Interviewer: The target is a DUF86 domain-containing protein from an unclassified Zunongwangia: MKNSLGYIQDMLEHISYIKDFLFDVSEEELSKNKEKEFAIIRSFEVIGEAGKKVDKHLKLKYPGIPWRKMAGFRDILIHDYDRVITEILWITATKELPPLKAQLLQIIEDES

The starting binder is a nanobody, numbered sequentially along its chain: EVQLVESGGGLVQAGGSLRLSCVASGIIDDSDYLAWYRQPPGNERDWVATIFYDIIRYADSVKGRFTVSRDNAKNTLYLQMNSLEPEDTATYYCWDAFESIWGQGTLVTVSS

The predicted pose of the binder on its target:
Amino acid sequence: MKNSLGYIQDMLEHISYIKDFLFDVSEEELSKNKEKEFAIIRSFEVIGEAGKKVDKHLKLKYPGIPWRKMAGFRDILIHDYDRVITEILWITATKELPPLKAQLLQIIEDES
Amino acid sequence: EVQLVESGGGLVQAGGSLRLSCVASGIIDDSDYLAWYRQPPGNERDWVATIFYDIIRYADSVKGRFTVSRDNAKNTLYLQMNSLEPEDTATYYCWDAFESIWGQGTLVTVSS
Repeated sequence: MKNSLGYIQDMLEHISYIKDFLFDVSEEELSKNKEKEFAIIRSFEVIGEAGKKVDKHLKLKYPGIPWRKMAGFRDILIHDYDRVITEILWITATKELPPLKAQLLQIIEDES
Repeated sequence: EVQLVESGGGLVQAGGSLRLSCVASGIIDDSDYLAWYRQPPGNERDWVATIFYDIIRYADSVKGRFTVSRDNAKNTLYLQMNSLEPEDTATYYCWDAFESIWGQGTLVTVSS
């Protein structure tokens, strides 16, 4: 059974994948690349799913991390994907993931 | 837990205008995925508009007549409704996708 730090490491791994997928890629280039879009969507789904599995006690210790937002974004990708457009993926990846990565790295440092 | 409270509904003649407000009990900002829906009498709830960062989308039936906006300082989402038609008669709901919560609704009645 994977523990909460293992789930947080999964989140960090997939944040790194999204960063790699977007390396030297413009938003316009992303809109023309369905393979990258699907890969980014899949990584967001993993981030949200792993975040759901982190222990409630640990989530309460780090309330500044948007735990519910990550789960909510996953749910939108699964249930309302026809409203998900390249621009939404781009803004989420570029504006939300860098601060989230820093916060998750802090958890690993604090708790290991 | 975030709560949403709509207001501003009422009776208006065709061609008129109304501005709906949705006040959140918690902090909202650009990173929240917020929407307006409406439920005509005896019908299913229909999507009206979405706002997420600077991305704004409208249903075809309201495009050009309705404008969604938010004031983060007031934790408030707005829907400006112009050129109202009898077909716009409905209970209007705001929705926070990431928190998976709905407001209680505000009734708009457009008379001919």

Where do they meet?

Designer: On a mostly helical surface, where target Phe73, Ile76, Ile88 and Ile91 lie among charged residues. The binder's CDR2 loop covers the last two, CDR1 and CDR3 reach target Lys69 and Ile76, and the framework meets target Arg83. All structures and outcomes here are computed, with nothing measured at the bench.

Interviewer: With that binder as the reference, what do Phe52→Gly and Tyr53→Arg do?

Designer: Predicted binding is far weaker. In the reference, these CDR2 rings cover target Ile88, Ile91 and Lys95, and Tyr53 hydrogen-bonds to target Glu96. The edited binder cannot be placed reliably, which suggests that at least one ring anchors it.

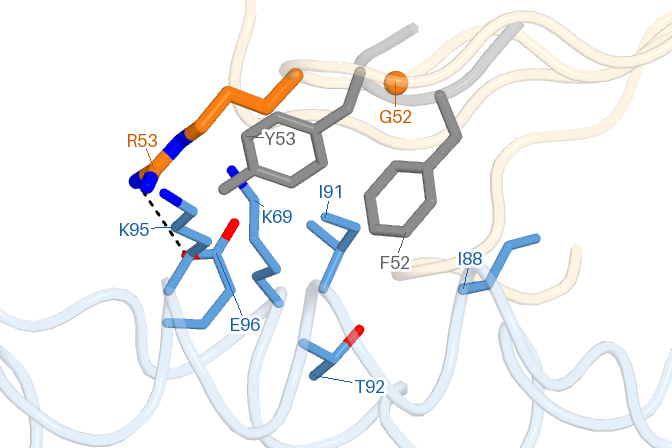
Phe52→Gly and Tyr53→Arg, with old side chains gray, new ones orange, and target residues including Ile88, Ile91 and Glu96 blue. Only one of the repeated predictions is pictured each time, with dashes for its possible hydrogen bonds; some don't hold up in repeat predictions, and the text doesn't count them.

Interviewer: And Asp32→Ser with Phe98→Leu?

Designer: Computed binding goes up, and this becomes the reference. In CDR3, leucine keeps phenylalanine's contacts with target Lys69, Gly72, Phe73 and Ile76. In CDR1, Ser32 grazes target Lys69, whereas aspartate has no lasting partner. Such similar contacts leave the gain unexplained.

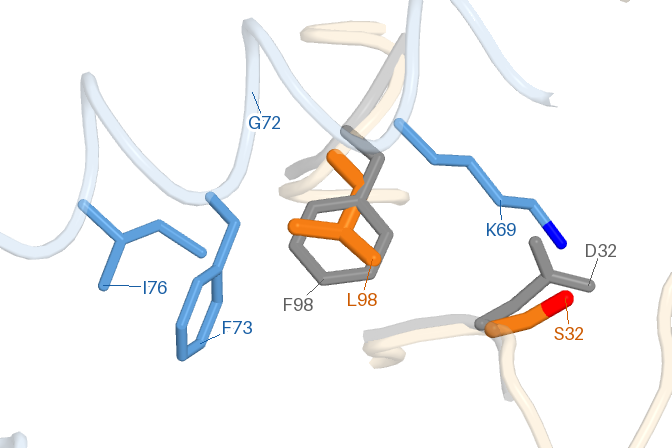
Asp32→Ser and Phe98→Leu beside target Lys69, Gly72, Phe73 and Ile76.

Interviewer: What about Phe52→Ser and Tyr53→Ser?

Designer: That design comes out far behind in the prediction, with no dependable binding position. Serines are probably too small and polar to replace the rings over target Ile88 and Ile91.

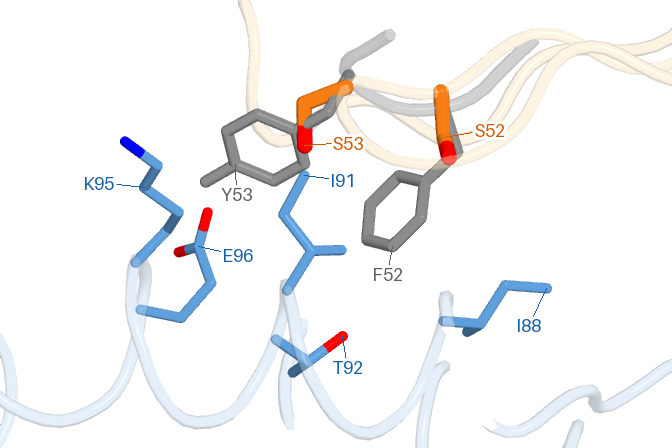
Phe52→Ser and Tyr53→Ser, overlaid on the reference pose, near target Ile88, Ile91 and Glu96.

Interviewer: How does Tyr33→Trp fare?

Designer: Predicted binding is about the same, so tyrosine stays. The larger CDR1 ring keeps target Ile76 and Ile88 and adds Phe73, Arg83 and Val84. However, binder Ala97 loses target Ile76 and binder Leu98 loses target Gly72, so gains and losses may cancel.

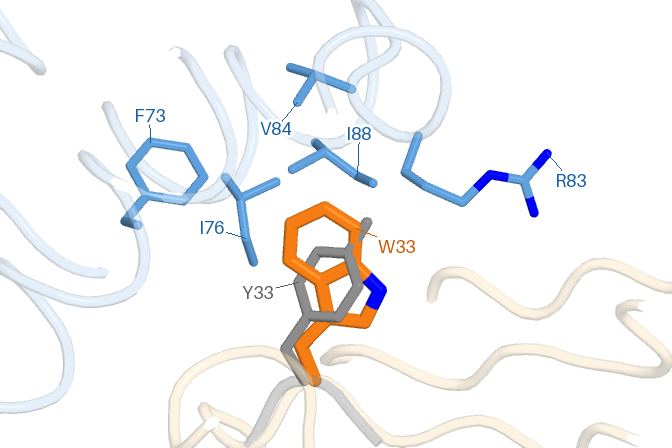
Tyr33→Trp among target Phe73, Ile76, Arg83, Val84 and Ile88.

Interviewer: And Ile55→Val with Leu98→Tyr?

Designer: The pair is predicted to impair binding. In CDR2, the shorter valine keeps target Glu87 but loses Ile88 and Ile91, while Tyr98 loses target Ile76. Either loss of hydrophobic contact could be responsible.

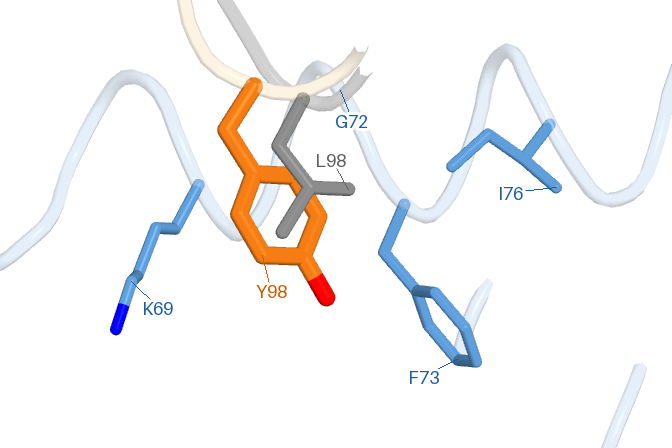
Leu98→Tyr beside target Lys69, Gly72, Phe73 and Ile76.

Interviewer: What does Ser31→Thr do?

Designer: Computed binding hardly moves, and serine stays. Either hydroxyl lets this CDR1 position hydrogen-bond to target Lys69, and the extra methyl finds no new partner.

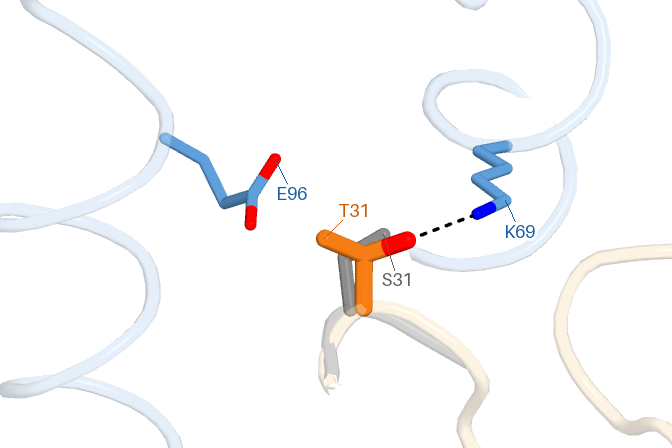
Ser31→Thr with target Lys69 and Glu96.

Interviewer: And Tyr33→Phe with Tyr53→Trp?

Designer: Predicted binding is weaker. Both new rings keep the old contacts, including the hydrogen bond from position 53 to target Glu96. The binder shifts, though, making new contacts while its Arg57 leaves target Ile85 and its Ala97 leaves target Ile76. The bulkier tryptophan may prompt this, but the pairing leaves the cause open.

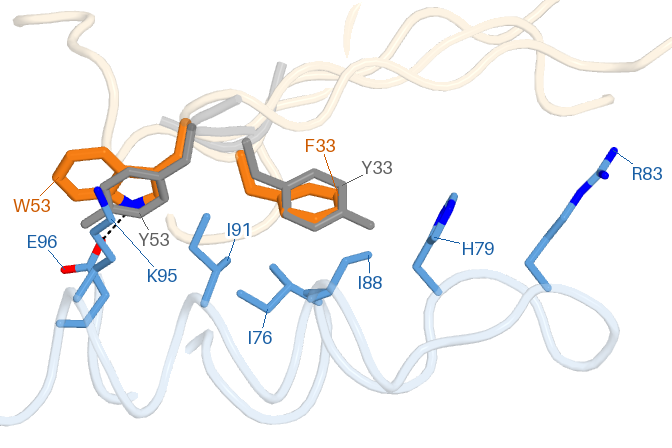
Tyr33→Phe and Tyr53→Trp near target Ile76, Ile88, Ile91, Lys95 and Glu96.

Interviewer: What happens with Phe52→Tyr?

Designer: It is predicted to improve binding and joins the reference. The ring still rests against target Ile88 and Ile91, and its new hydroxyl hydrogen-bonds to target Thr92. The gain likely comes from adding a polar contact without sacrificing hydrophobic ones.

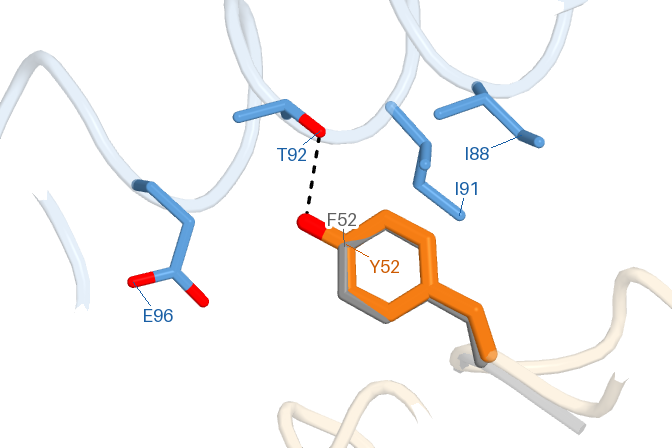
Phe52→Tyr beside target Ile88, Ile91, Thr92 and Glu96.

Interviewer: How about Tyr33→Phe with Ile55→Asn?

Designer: Computed binding goes down. Phe33 retains target Ile76 and Ile88, but Asn55 keeps only target Ile91, losing Glu87 and Ile88. Framework Trp47 also parts from target Arg83. A polar amide probably suits the target's isoleucines poorly.

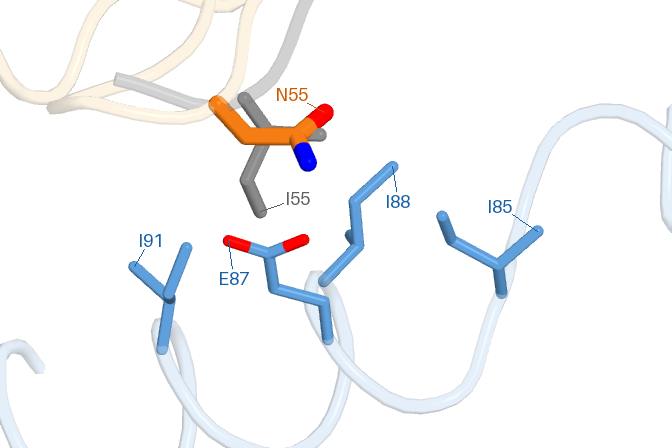
Ile55→Asn near target Ile85, Glu87, Ile88 and Ile91.

Interviewer: And Tyr53→Leu with Ile55→Phe?

Designer: Predicted binding is much weaker. Leu53 cannot hydrogen-bond to target Glu96 through its side chain and loses target Lys95, while Phe55 loses target Ile91. Binder Ser31 swaps target Lys69 for Glu96, and new salt bridges elsewhere do not compensate. Hydrophobicity alone seems insufficient in CDR2.

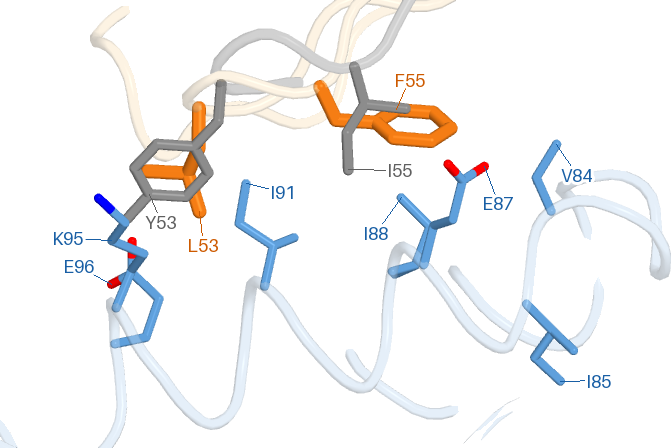
Tyr53→Leu and Ile55→Phe with target Glu87, Ile88, Ile91, Lys95 and Glu96.

Interviewer: What does Glu99→Met do?

Designer: The prediction is about level, so glutamate stays. This CDR3 position keeps its backbone hydrogen bond to target Arg68, and packing against that arginine apparently makes up for the lost salt bridge.

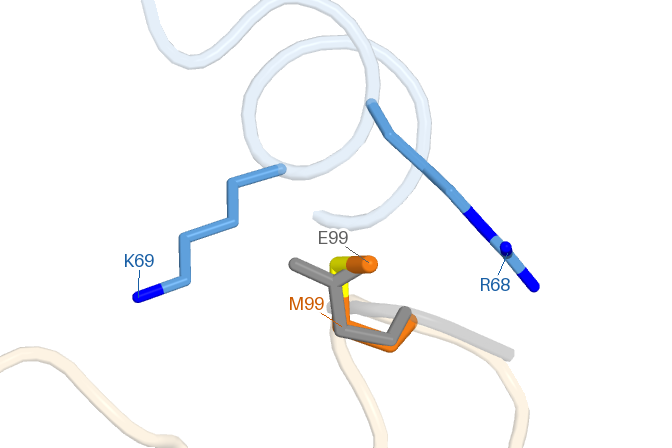
Glu99→Met beside target Arg68 and Lys69.

Interviewer: And Tyr33→His with Leu98→Trp?

Designer: This design comes out behind in the prediction. His33 keeps target Ile88 but loses Ile76, while Trp98 adds target Thr92 to leucine's contacts. The binder moves, with its Ala97 leaving target Ile76 and its Trp47 leaving target Arg83. Thinner coverage of Ile76 may contribute.

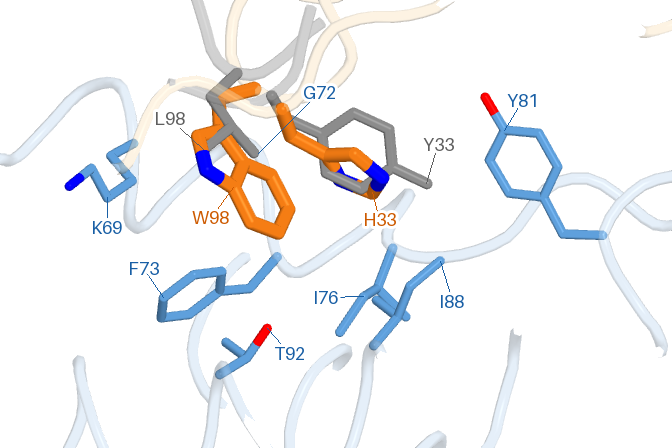
Tyr33→His and Leu98→Trp among target Phe73, Ile76, Ile88 and Thr92.

Interviewer: What about Tyr33→Thr with Arg57→Ile?

Designer: Computed binding drops sharply, and no convincing pose emerges. In the reference, Tyr33 spans target Ile76 and Ile88, while Arg57 in CDR2 lies against target Ile85 and hydrogen-bonds to the backbone of target Arg83. Threonine lacks the ring's reach and isoleucine's side chain cannot make that bond, so either edit could matter.

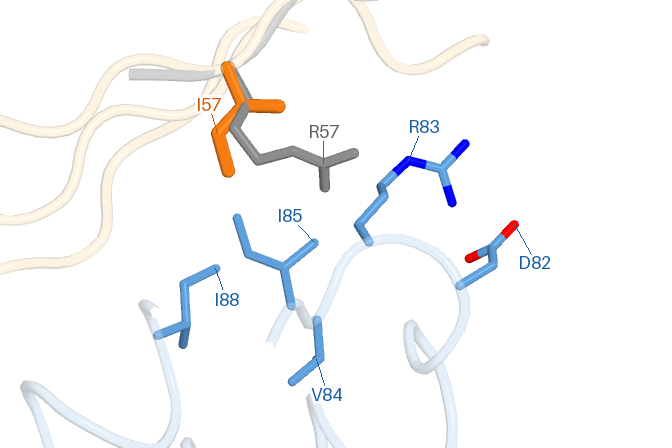
Arg57→Ile, overlaid on the reference pose, near target Asp82, Arg83 and Ile85.

Interviewer: And Tyr33→Phe with Ala97→Tyr?

Designer: Predicted binding is stronger, and both edits enter the reference. In CDR3, alanine touches only target Ile76, whereas tyrosine also reaches Asp80 and Arg83. Phe33 keeps the old contacts. Binder Arg57 gains a hydrogen bond to the backbone of target Asp82, though binder Leu98 loses target Ile76. Tyr97's reach plausibly helps, but no design isolates it.

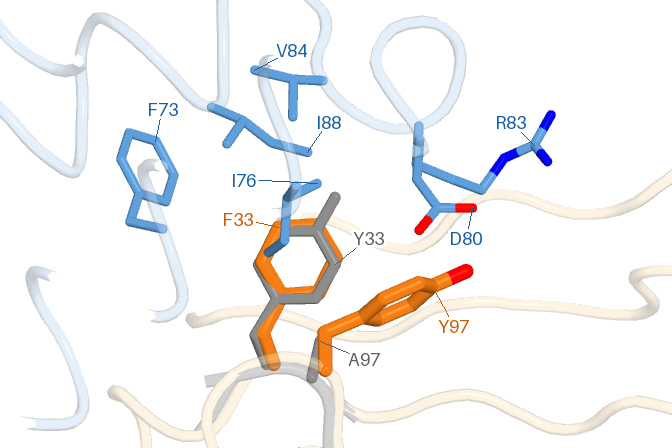
Tyr33→Phe and Ala97→Tyr with target Ile76, Asp80, Arg83 and Ile88.

Interviewer: How do Glu99→Met and Ser100→Asn fare?

Designer: Computed binding is essentially unchanged, so neither is kept. Met99 again trades the salt bridge with target Arg68 for packing. Asn100 brushes that arginine, where serine has no stable contact, and binder Glu1 forms a salt bridge to it.

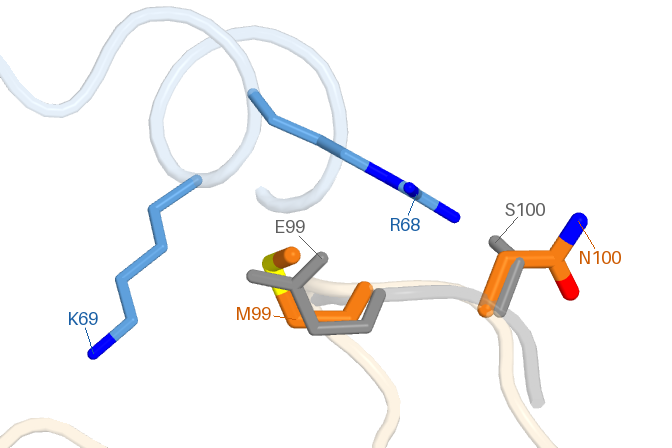
Glu99→Met and Ser100→Asn near target Arg68 and Lys69.

Interviewer: And Glu99→Met alone on this reference?

Designer: It roughly ties in the prediction, and glutamate remains. The backbone hydrogen bond to target Arg68 persists as packing replaces the salt bridge, suggesting that this charge is dispensable.

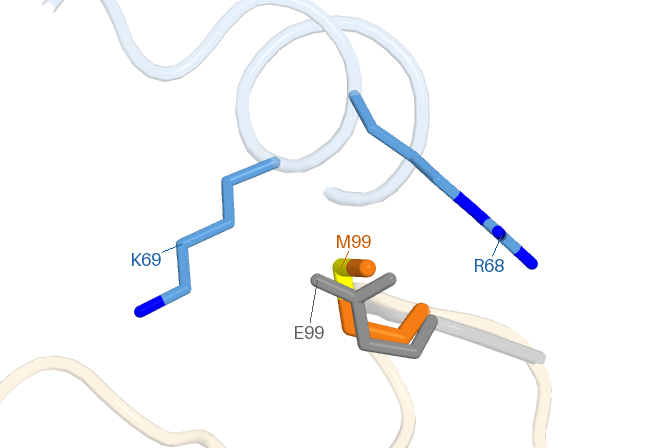
Glu99→Met with target Arg68 and Lys69.

Interviewer: Which design is best overall?

Designer: The one carrying Asp32→Ser, Tyr33→Phe, Phe52→Tyr, Ala97→Tyr and Phe98→Leu. Its predicted binding is far stronger than the starting binder's, and its interface is modelled with confidence.

Its sequence is: EVQLVESGGGLVQAGGSLRLSCVASGIIDDSSFLAWYRQPPGNERDWVATIYYDIIRYADSVKGRFTVSRDNAKNTLYLQMNSLEPEDTATYYCWDYLESIWGQGTLVTVSS

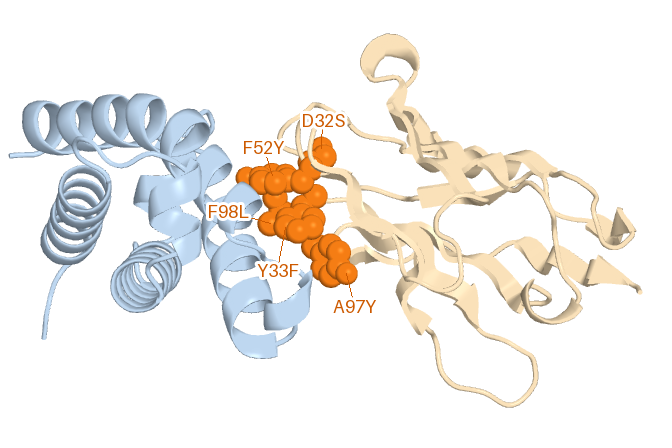
The whole final complex, with the target pale blue, the binder pale orange and side chains that differ from the start as orange spheres.

Interviewer: What does this target want from a binder?

Designer: The predictions favor hydrophobic cover for its isoleucines, with hydrogen bonds alongside. In CDR2, that means tyrosines at 52 and 53, bonding to target Thr92 and Glu96, with Ile55 against target Ile88 and Ile91 and Arg57 reaching the target's backbone. Around target Phe73 and Ile76, they favor a hydrophobic aromatic at binder position 33, tyrosine at 97 and leucine at 98, although that evidence comes mostly from paired edits. Binder position 31 accepts serine or threonine, and 99 accepts glutamate or methionine.

The predictions disfavor removing both rings at 52 and 53. Designs also fall behind with leucine or tryptophan at 53, valine, asparagine or phenylalanine at 55, histidine or threonine at 33, isoleucine at 57, or tyrosine or tryptophan at 98. Each of those comes with a second edit, so its own cost remains uncertain.